Q: An exposed glycine, with no side chain to cover it, lies amid the strands of this site. The target is a THAP4-like heme-binding beta-barrel domain-containing protein from land plants, and the binder is a nanobody.

Target: MMMNQETPSSSSSSSSSSSVHPSVLPISFLLGTWKGEGEGGFPTINSFKYGEQLTFSHSPGKPVIAYSQKTWKLASGEPMHAESGYWRPKPDGTIEVVIAQSTGLVEVQKGAYDAEKKVVKLQSEVVGNASKVKEITRTFEIVNGELSYVVQMATKMVTLQPHLKAILKKL

Starting nanobody: QVQLQESGGGLVQPGGSLRLSCAASGDISRSYALGWYRQSPGKQRELVATINLLLGTTHVYSVKGRFTISRENAKNAWYLQMNSLKPEDTGVYYCHAYGRGGRESWGQGTQVTVSS

The predicted pose of the binder on its target:
């Protein structure tokens, strides 16, 4: 086994062999696989905890990030929820995201990113195949090298309130 | 889709100031982004500044510290205050709005010329 001890350089040589599309580059801090724990609840739902894995991947040179997510019960490992979609950042700092949830719910999310603060904020334009859910917001942020998110939800009966939050470590 | 019209361009000396205005035909309060772009002779159109709905921040492209974008929802308008103008700021300035449904609107452009 050969160990190459060259220190990773963050120098201007951004000419690394990676061909991350210019539109993706500002949110490339999301790329990779993240795993950790979340907790959820709602005024009408008792609190609960879960394990979670998020994966953000891209094909070199494409202006899109593929997104997948799964959760499980902490004690048993039993699958709970999954979703997938595509994140399409734009050079002007806006971003579009589409998400399909394993429950059949679909989201068209619109928002903005801040590459320096490593934050993405999303607000649903469309929530489809939903009998009760009216609005979903999502905020993703890198804090001390960890991925933190908060999901808020509104229903017919409850105005926008926190629903899920998680802290995930990069694998 | 709203219609956009720029105004406030003109000829100015280096170091001078101009204020561009973009008037919209309809409500801009829920636009995801309001922006200014410019196109210099022989170059592609480039982003100058934006206002984003969710972050409440201005993305000032390539003109940091000299240009300031602002908006007045009550007038369906937004502005670009350009200070310390340089000859390389010469070009046609376009306002742009990115709205619901992914709709984009562009103005017709206003000429800004910075020369001695």
């Amino acid at each position: 086994m050969m160990m190459n001890q060259e220190t990773p350089s963050s120098s201007s040589s951004s000419s690394s062999s990676s061909s991350v599309h210019p539109s993706v580059l500002p949110i490339s801090f999301l790329l990779g696989t993240w795993k950790g724990e979340g907790e959820g609840g709602f005024p009408t739902i008792n609190s609960f905890k879960y394990g979670e894995q998020l994966t953000f991947s891209h094909s070199p040179g494409k202006p899109v990030i593929a997104y997948s997510q799964k959760t499980w019960k902490l004690a048993s490992g039993e699958p709970m929820h999954a979703e997938s979609g595509y994140w399409r950042p734009k050079p002007d700092g806006t971003i579009e995201v589409v998400i399909a949830q394993s429950t059949g719910l679909v989201e068209v999310q619109k928002g903005a990113y801040d590459a320096e603060k490593k934050v993405v904020k999303l607000q649903s334009e469309v929530v489809g195949n939903a009998s009760k859910v009216k609005e979903i917001t999502r905020t993703f942020e890198i804090v001390n090298g960890e991925l933190s998110y908060v999901v808020q939800m509104a229903t017919k009966m409850v105005t926008l309130q926190p629903h899920l939050k998680a802290i995930l470590k990069k694998l | 889709q709203v219609q956009l019209q720029e105004s406030g361009g003109g000829l100015v000396q280096p170091g001078g100031s101009l204020r561009l205005s973009c008037a919209a035909s309809g409500d801009i309060s829920r636009s995801y982004a309001l922006g200014w772009y410019r196109q210099s002779p022989g170059k592609q159109r480039e982003l100058v500044a934006t206002i984003n709905l969710l972050l409440g921040t201005t993305h000032v492209y390539s003109v940091k510290g000299r240009f300031t974008i602002s908006r007045e929802n009550a007038k369906n308008a937004w502005y670009l205050q350009m200070n310390s103008l340089k000859p390389e700021d010469t070009g046609v300035y376009y306002c742009h709005a990115y709205g619901r449904g992914g709709r984009e609107s562009w103005g017709q452009g206003t000429q800004v010329t910075v020369s001695s």

How do they meet?

A: Every structure and binding outcome here is computed, not measured. That glycine, target Gly111, lies under the nanobody's Leu54, while Asn52 and Leu55, also in CDR2, rest on target Ala112. Tyr32 of CDR1 joins Arg100 and Gly101 of CDR3 around target Glu125. Each round is compared with the parent sequence, the best design so far.

Q: What's the likely effect of Y32D/N52H/H59V on the nanobody?

A: Likely a large loss in binding, with no reliable pose. Aspartate replaces a ring lying against target Lys110 and Glu125 and may repel the latter, but the two CDR2 substitutions could also matter.

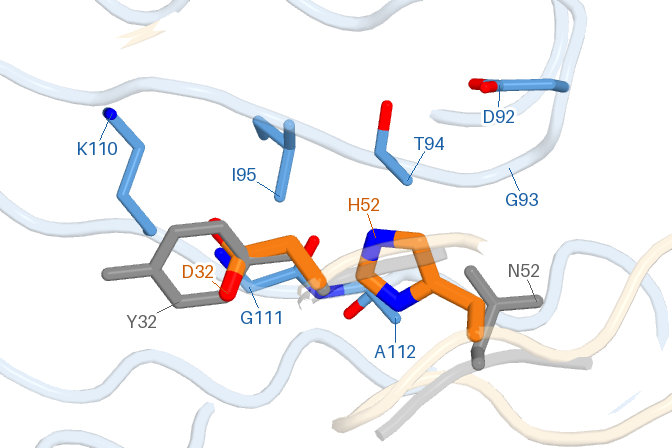
N52H and Y32D overlaid on the parent pose near target Thr94, Lys110 and Ala112, with old side chains gray, new ones orange and target residues blue. Only one of the repeated predictions is pictured each time, with dashes for its possible hydrogen bonds; some don't hold up in repeat predictions, and the text doesn't count them.

Q: Would Y32S/L54F/E104Q be preferred over the parent sequence?

A: No, the parent is predicted to bind far better. The variant cannot be placed with confidence, perhaps because it gives up both the Tyr32 ring and the salt bridge from CDR3's Glu104 to target Lys90.

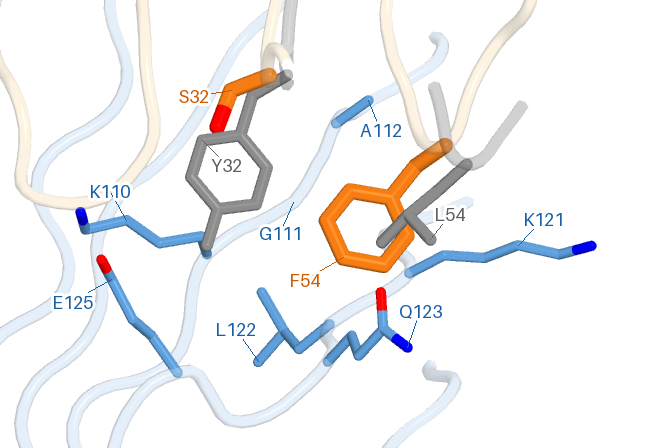
L54F and Y32S overlaid on the parent pose near target Lys110, Gly111 and Glu125.

Q: Tighter or looser after L54F alone?

A: Tighter, by prediction, so it is carried forward. Phenylalanine keeps target Gly111 and Gln123 and trades Lys121 and Leu122 for Lys110 and Ala112, while binder Asn52 eases off Ala112. A flat ring plausibly suits the open surface over a glycine.

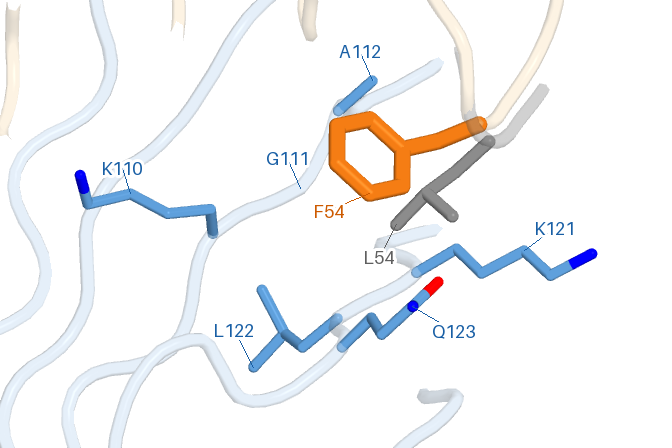
L54F beside target Lys110, Gly111, Ala112 and Gln123.

Q: Where does S31F/F54L/G101R land relative to this parent?

A: Below it in predicted binding. The restored Leu54 covers only target Gly111, and binder Tyr32 stops leaning on Glu125. Phe31 in CDR1 finds no lasting partner, and Arg101 simply retains the backbone hydrogen bond to Glu125.

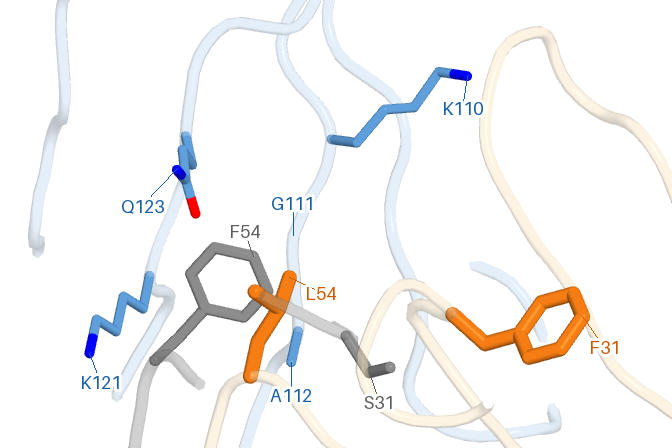
F54L and S31F with target Lys110, Gly111 and Gln123.

Q: What should Y32F/Y98D/R100N do?

A: Likely weaken binding greatly, leaving no dependable pose. The replaced side chains all form hydrogen bonds: Tyr32 to target Glu125, Arg100 to its backbone, and CDR3's Tyr98 to target Glu96. Asp98 would also put like charges together.

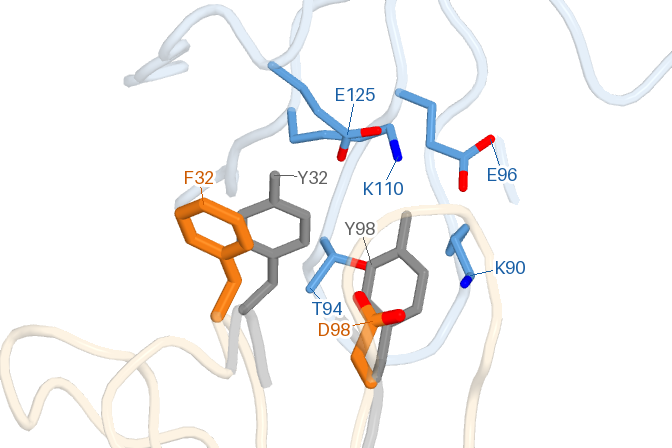
Y32F and Y98D overlaid on the parent pose near target Thr94, Glu96 and Glu125.

Q: Would G101R by itself be preferred?

A: No, the parent is expected to bind better. The backbone bond to target Glu125 persists, and binder Thr50 and Tyr61 gain contacts with target Asp92 and Pro91, respectively. Binder Leu55 loses target Tyr113, however, which may outweigh those gains.

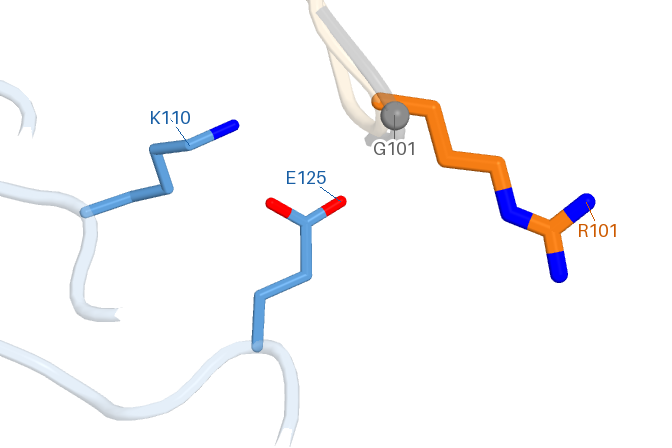
G101R beside target Lys110 and Glu125.

Q: Tighter or looser after Y32R/N52L/F54M?

A: Much looser, as modelled. Arg32 forms a salt bridge with target Glu125, and Leu52 settles on target Gly93 and Ala112. But binder Arg100 lets go of Glu125, possibly displaced by the competing arginine, and Met54 keeps only Gly111 of the ring's partners, turning toward Lys121 and Leu122.

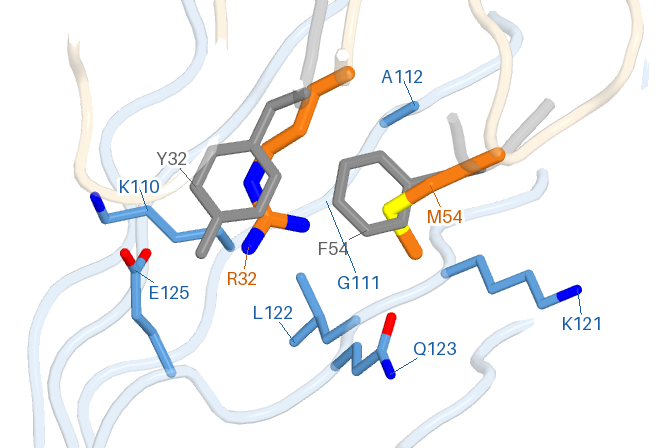
F54M and Y32R with target Gly111, Lys121 and Glu125.

Q: Where does G102T land?

A: Far below the parent in the predictions. This CDR3 glycine grazes target Lys110, and threonine only adds a brush with Glu96. Binder Thr50 gains target Asp92, while Tyr32 loses its packing against Glu125. The loop may need glycine's backbone freedom.

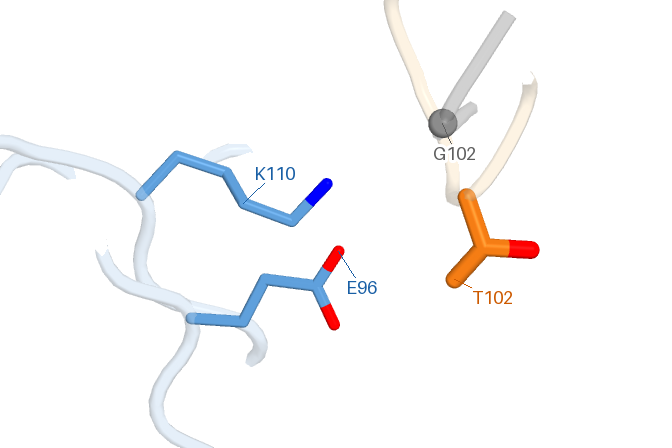
G102T beside target Glu96 and Lys110.

Q: What's the likely effect of F54P/L55E/Y98D?

A: Likely a severe loss, and no convincing pose emerges. Two packing rings disappear, and the new acids would face target Asp114 and Glu96, so both poorer fit and repulsion are plausible.

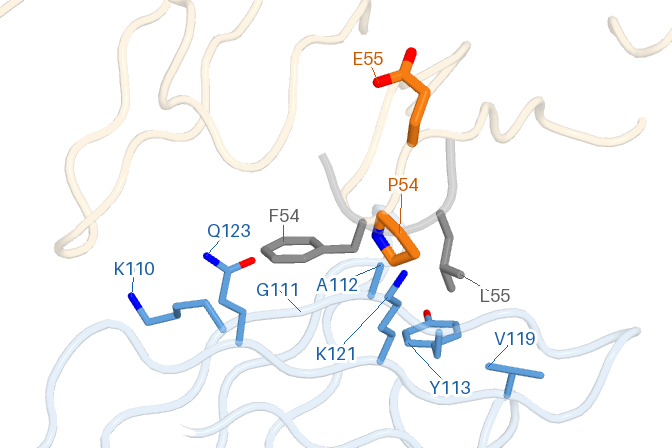
F54P and L55E overlaid on the parent pose near target Gly111, Tyr113 and Lys121.

Q: Would S31F alone be preferred?

A: No, the parent is computed to bind far better. Neither side chain holds on to the target, yet the pose shifts and binder Tyr32 no longer rests against target Glu125. The contacts don't explain why.

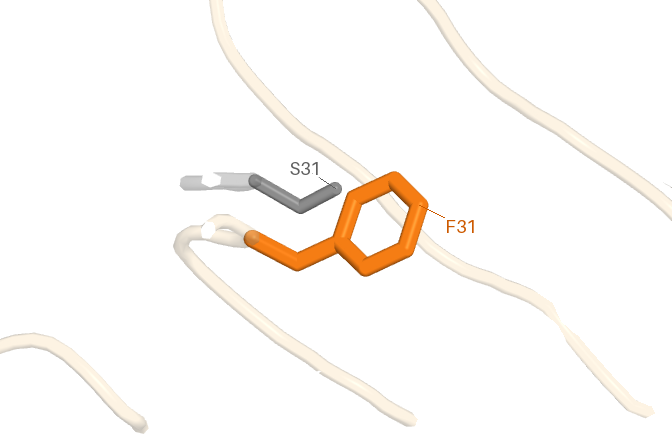
S31F, with no target residue near enough to draw.

Q: Tighter or looser after Y32F/L55F/R100L?

A: Much looser by prediction, with the placement uncertain. The side chains that hydrogen-bond to target Glu125 become nonpolar, and phenylalanine may be too bulky for Leu55's place against target Ala112, Tyr113, Asp114 and Lys121.

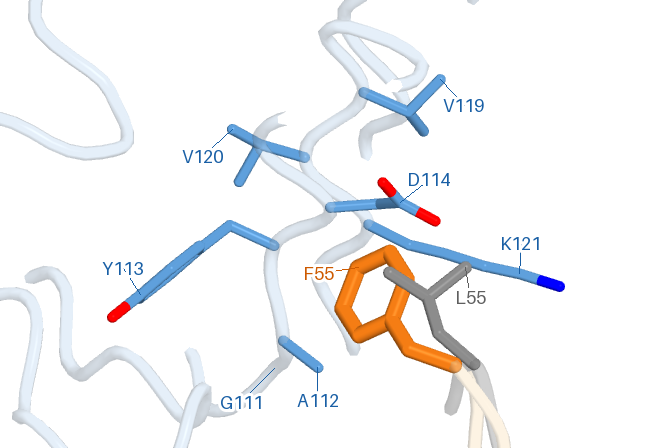
L55F overlaid on the parent pose near target Ala112, Tyr113 and Lys121.

Q: Where does N52L/F54L/G101R land?

A: Above the parent in predicted binding, and it becomes the new parent sequence. Asn52 only skims target Thr94 and Ala112, whereas Leu52 sits against Gly93 and Ala112, small residues that may welcome a nonpolar neighbour. Leu54 regains its starting contacts and Arg101 keeps the backbone bond to target Glu125, though Tyr32's packing and Arg100's hydrogen bond there are lost. No round isolates N52L, so the credit belongs to the combination.

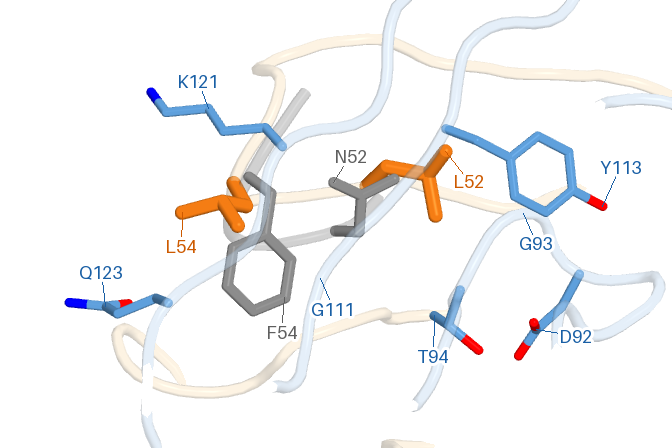
F54L and N52L with target Gly93, Gly111 and Lys121.

Q: What should Y32L/L55K/R100G do?

A: Likely cost a great deal of binding, with no trustworthy pose. Target Glu125 loses its tyrosine and arginine partners, and Lys55 would bring positive charge up against target Lys121.

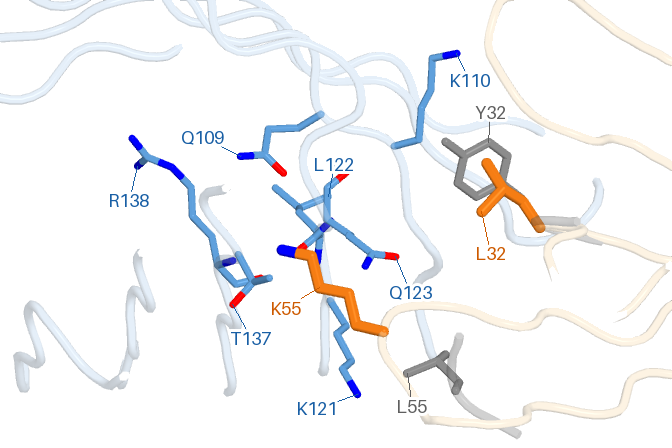
L55K and Y32L overlaid on the parent pose near target Lys110, Lys121 and Gln123.

Q: Would L55Y be preferred?

A: No, predictions strongly favor the parent. Leucine nestles against target Ala112, Tyr113 and Lys121, while tyrosine reaches only Gln123, suggesting that the ring doesn't fit. Gains elsewhere, including a salt bridge from binder Glu104 to target Lys90, don't compensate.

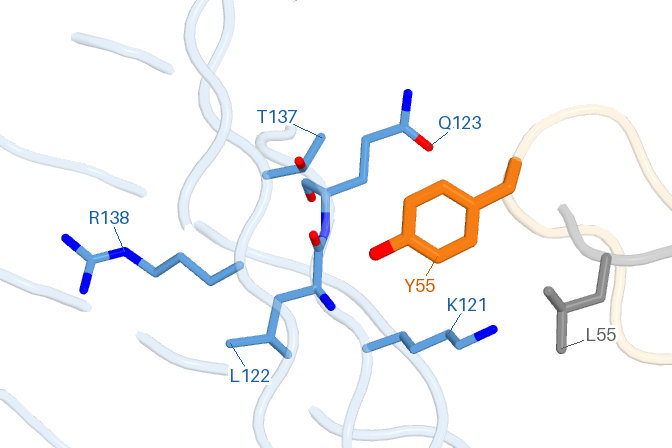
L55Y, with the parent overlaid on the variant's pose, near target Lys121, Leu122 and Gln123.

Q: Tighter or looser after L52P/L54I/T57S?

A: Far looser, as computed, with no settled pose. Thr57 has no steady contact to lose, but both leucines lie on the target's strands. Proline and beta-branched isoleucine may distort that part of CDR2.

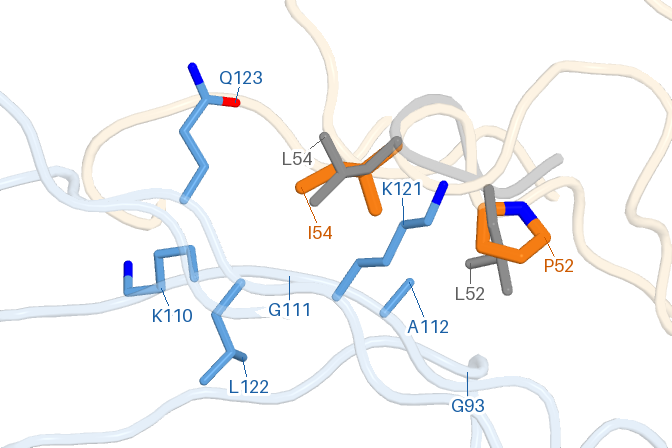
L54I and L52P with target Gly93, Gly111 and Ala112.

Q: Where does L55V/T57K/R100H land?

A: Below the parent, by prediction. Valine keeps leucine's partners, and Lys57 gains salt bridges to target Asp114 and Glu116. His100 scarcely reaches target Glu125, although binder Tyr32 and Gly102 pick up contacts there. Added salt bridges evidently don't guarantee a better design.

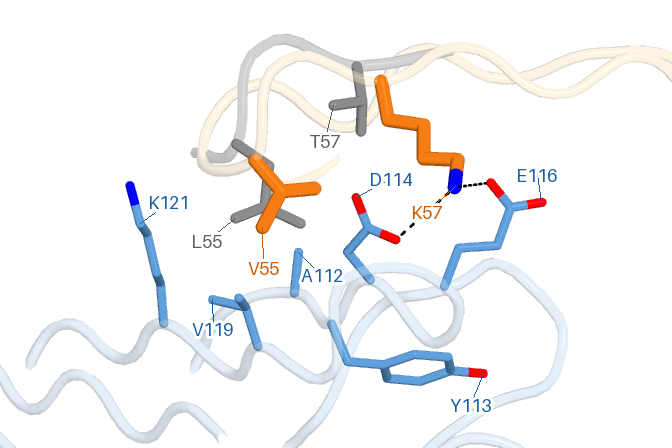
L55V and T57K with target Tyr113, Asp114 and Glu116.

Q: What's the likely effect of S31F/G56D/E104R?

A: Likely a gain in binding, and all three are kept. Glu104 has no stable partner in this parent, whereas Arg104 forms a salt bridge with target Asp92. Positions 31 and 56, the latter in CDR2, make no lasting contact before or after. The bridge is a plausible contributor, but its effect isn't isolated.

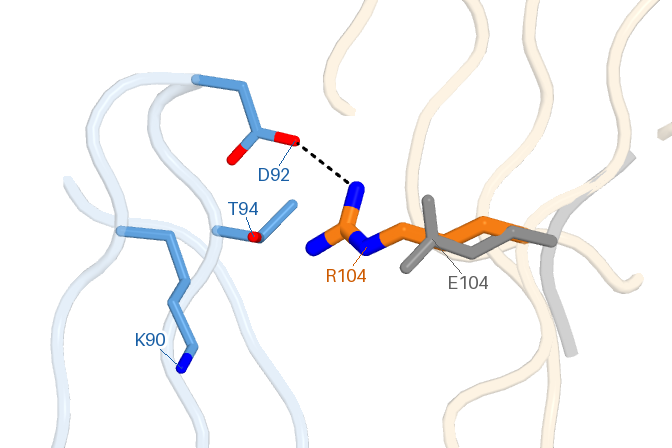
E104R beside target Lys90, Asp92 and Thr94.

Q: Which design is best overall?

A: That one, carrying S31F/N52L/G56D/G101R/E104R relative to the start. It is predicted to bind far better than the starting nanobody, with a confidently modelled interface.

Final nanobody: QVQLQESGGGLVQPGGSLRLSCAASGDISRFYALGWYRQSPGKQRELVATILLLLDTTHVYSVKGRFTISRENAKNAWYLQMNSLKPEDTGVYYCHAYGRRGRRSWGQGTQVTVSS

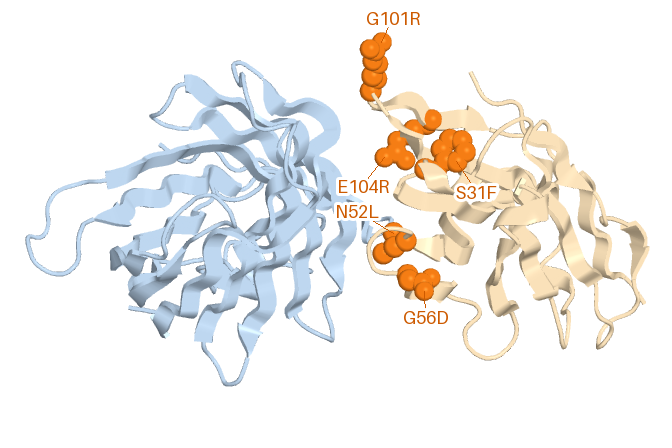
The final complex, with the target pale blue, the binder pale orange and side chains that differ from the start as orange spheres.

Q: So what does this target want from a binder?

A: The predictions favor nonpolar CDR2 side chains over target Gly93, Gly111 and Ala112: leucine at 52, leucine or phenylalanine at 54 depending on the other substitutions, and leucine at 55. Around them, they favor polar partners for the target's acids: Tyr32, Arg100 and the backbone of 101 for Glu125, Tyr98 for Glu96, and Arg104 for Asp92, which framework Leu47 also touches.

They disfavor tyrosine at 55 and threonine at 102, and every combination that replaces Tyr32, Tyr98 or Arg100, puts a charge at 55, or brings proline into CDR2. S31F and G101R each lower predicted binding alone yet appear in the best design, so they are best avoided outside a combination that supports them.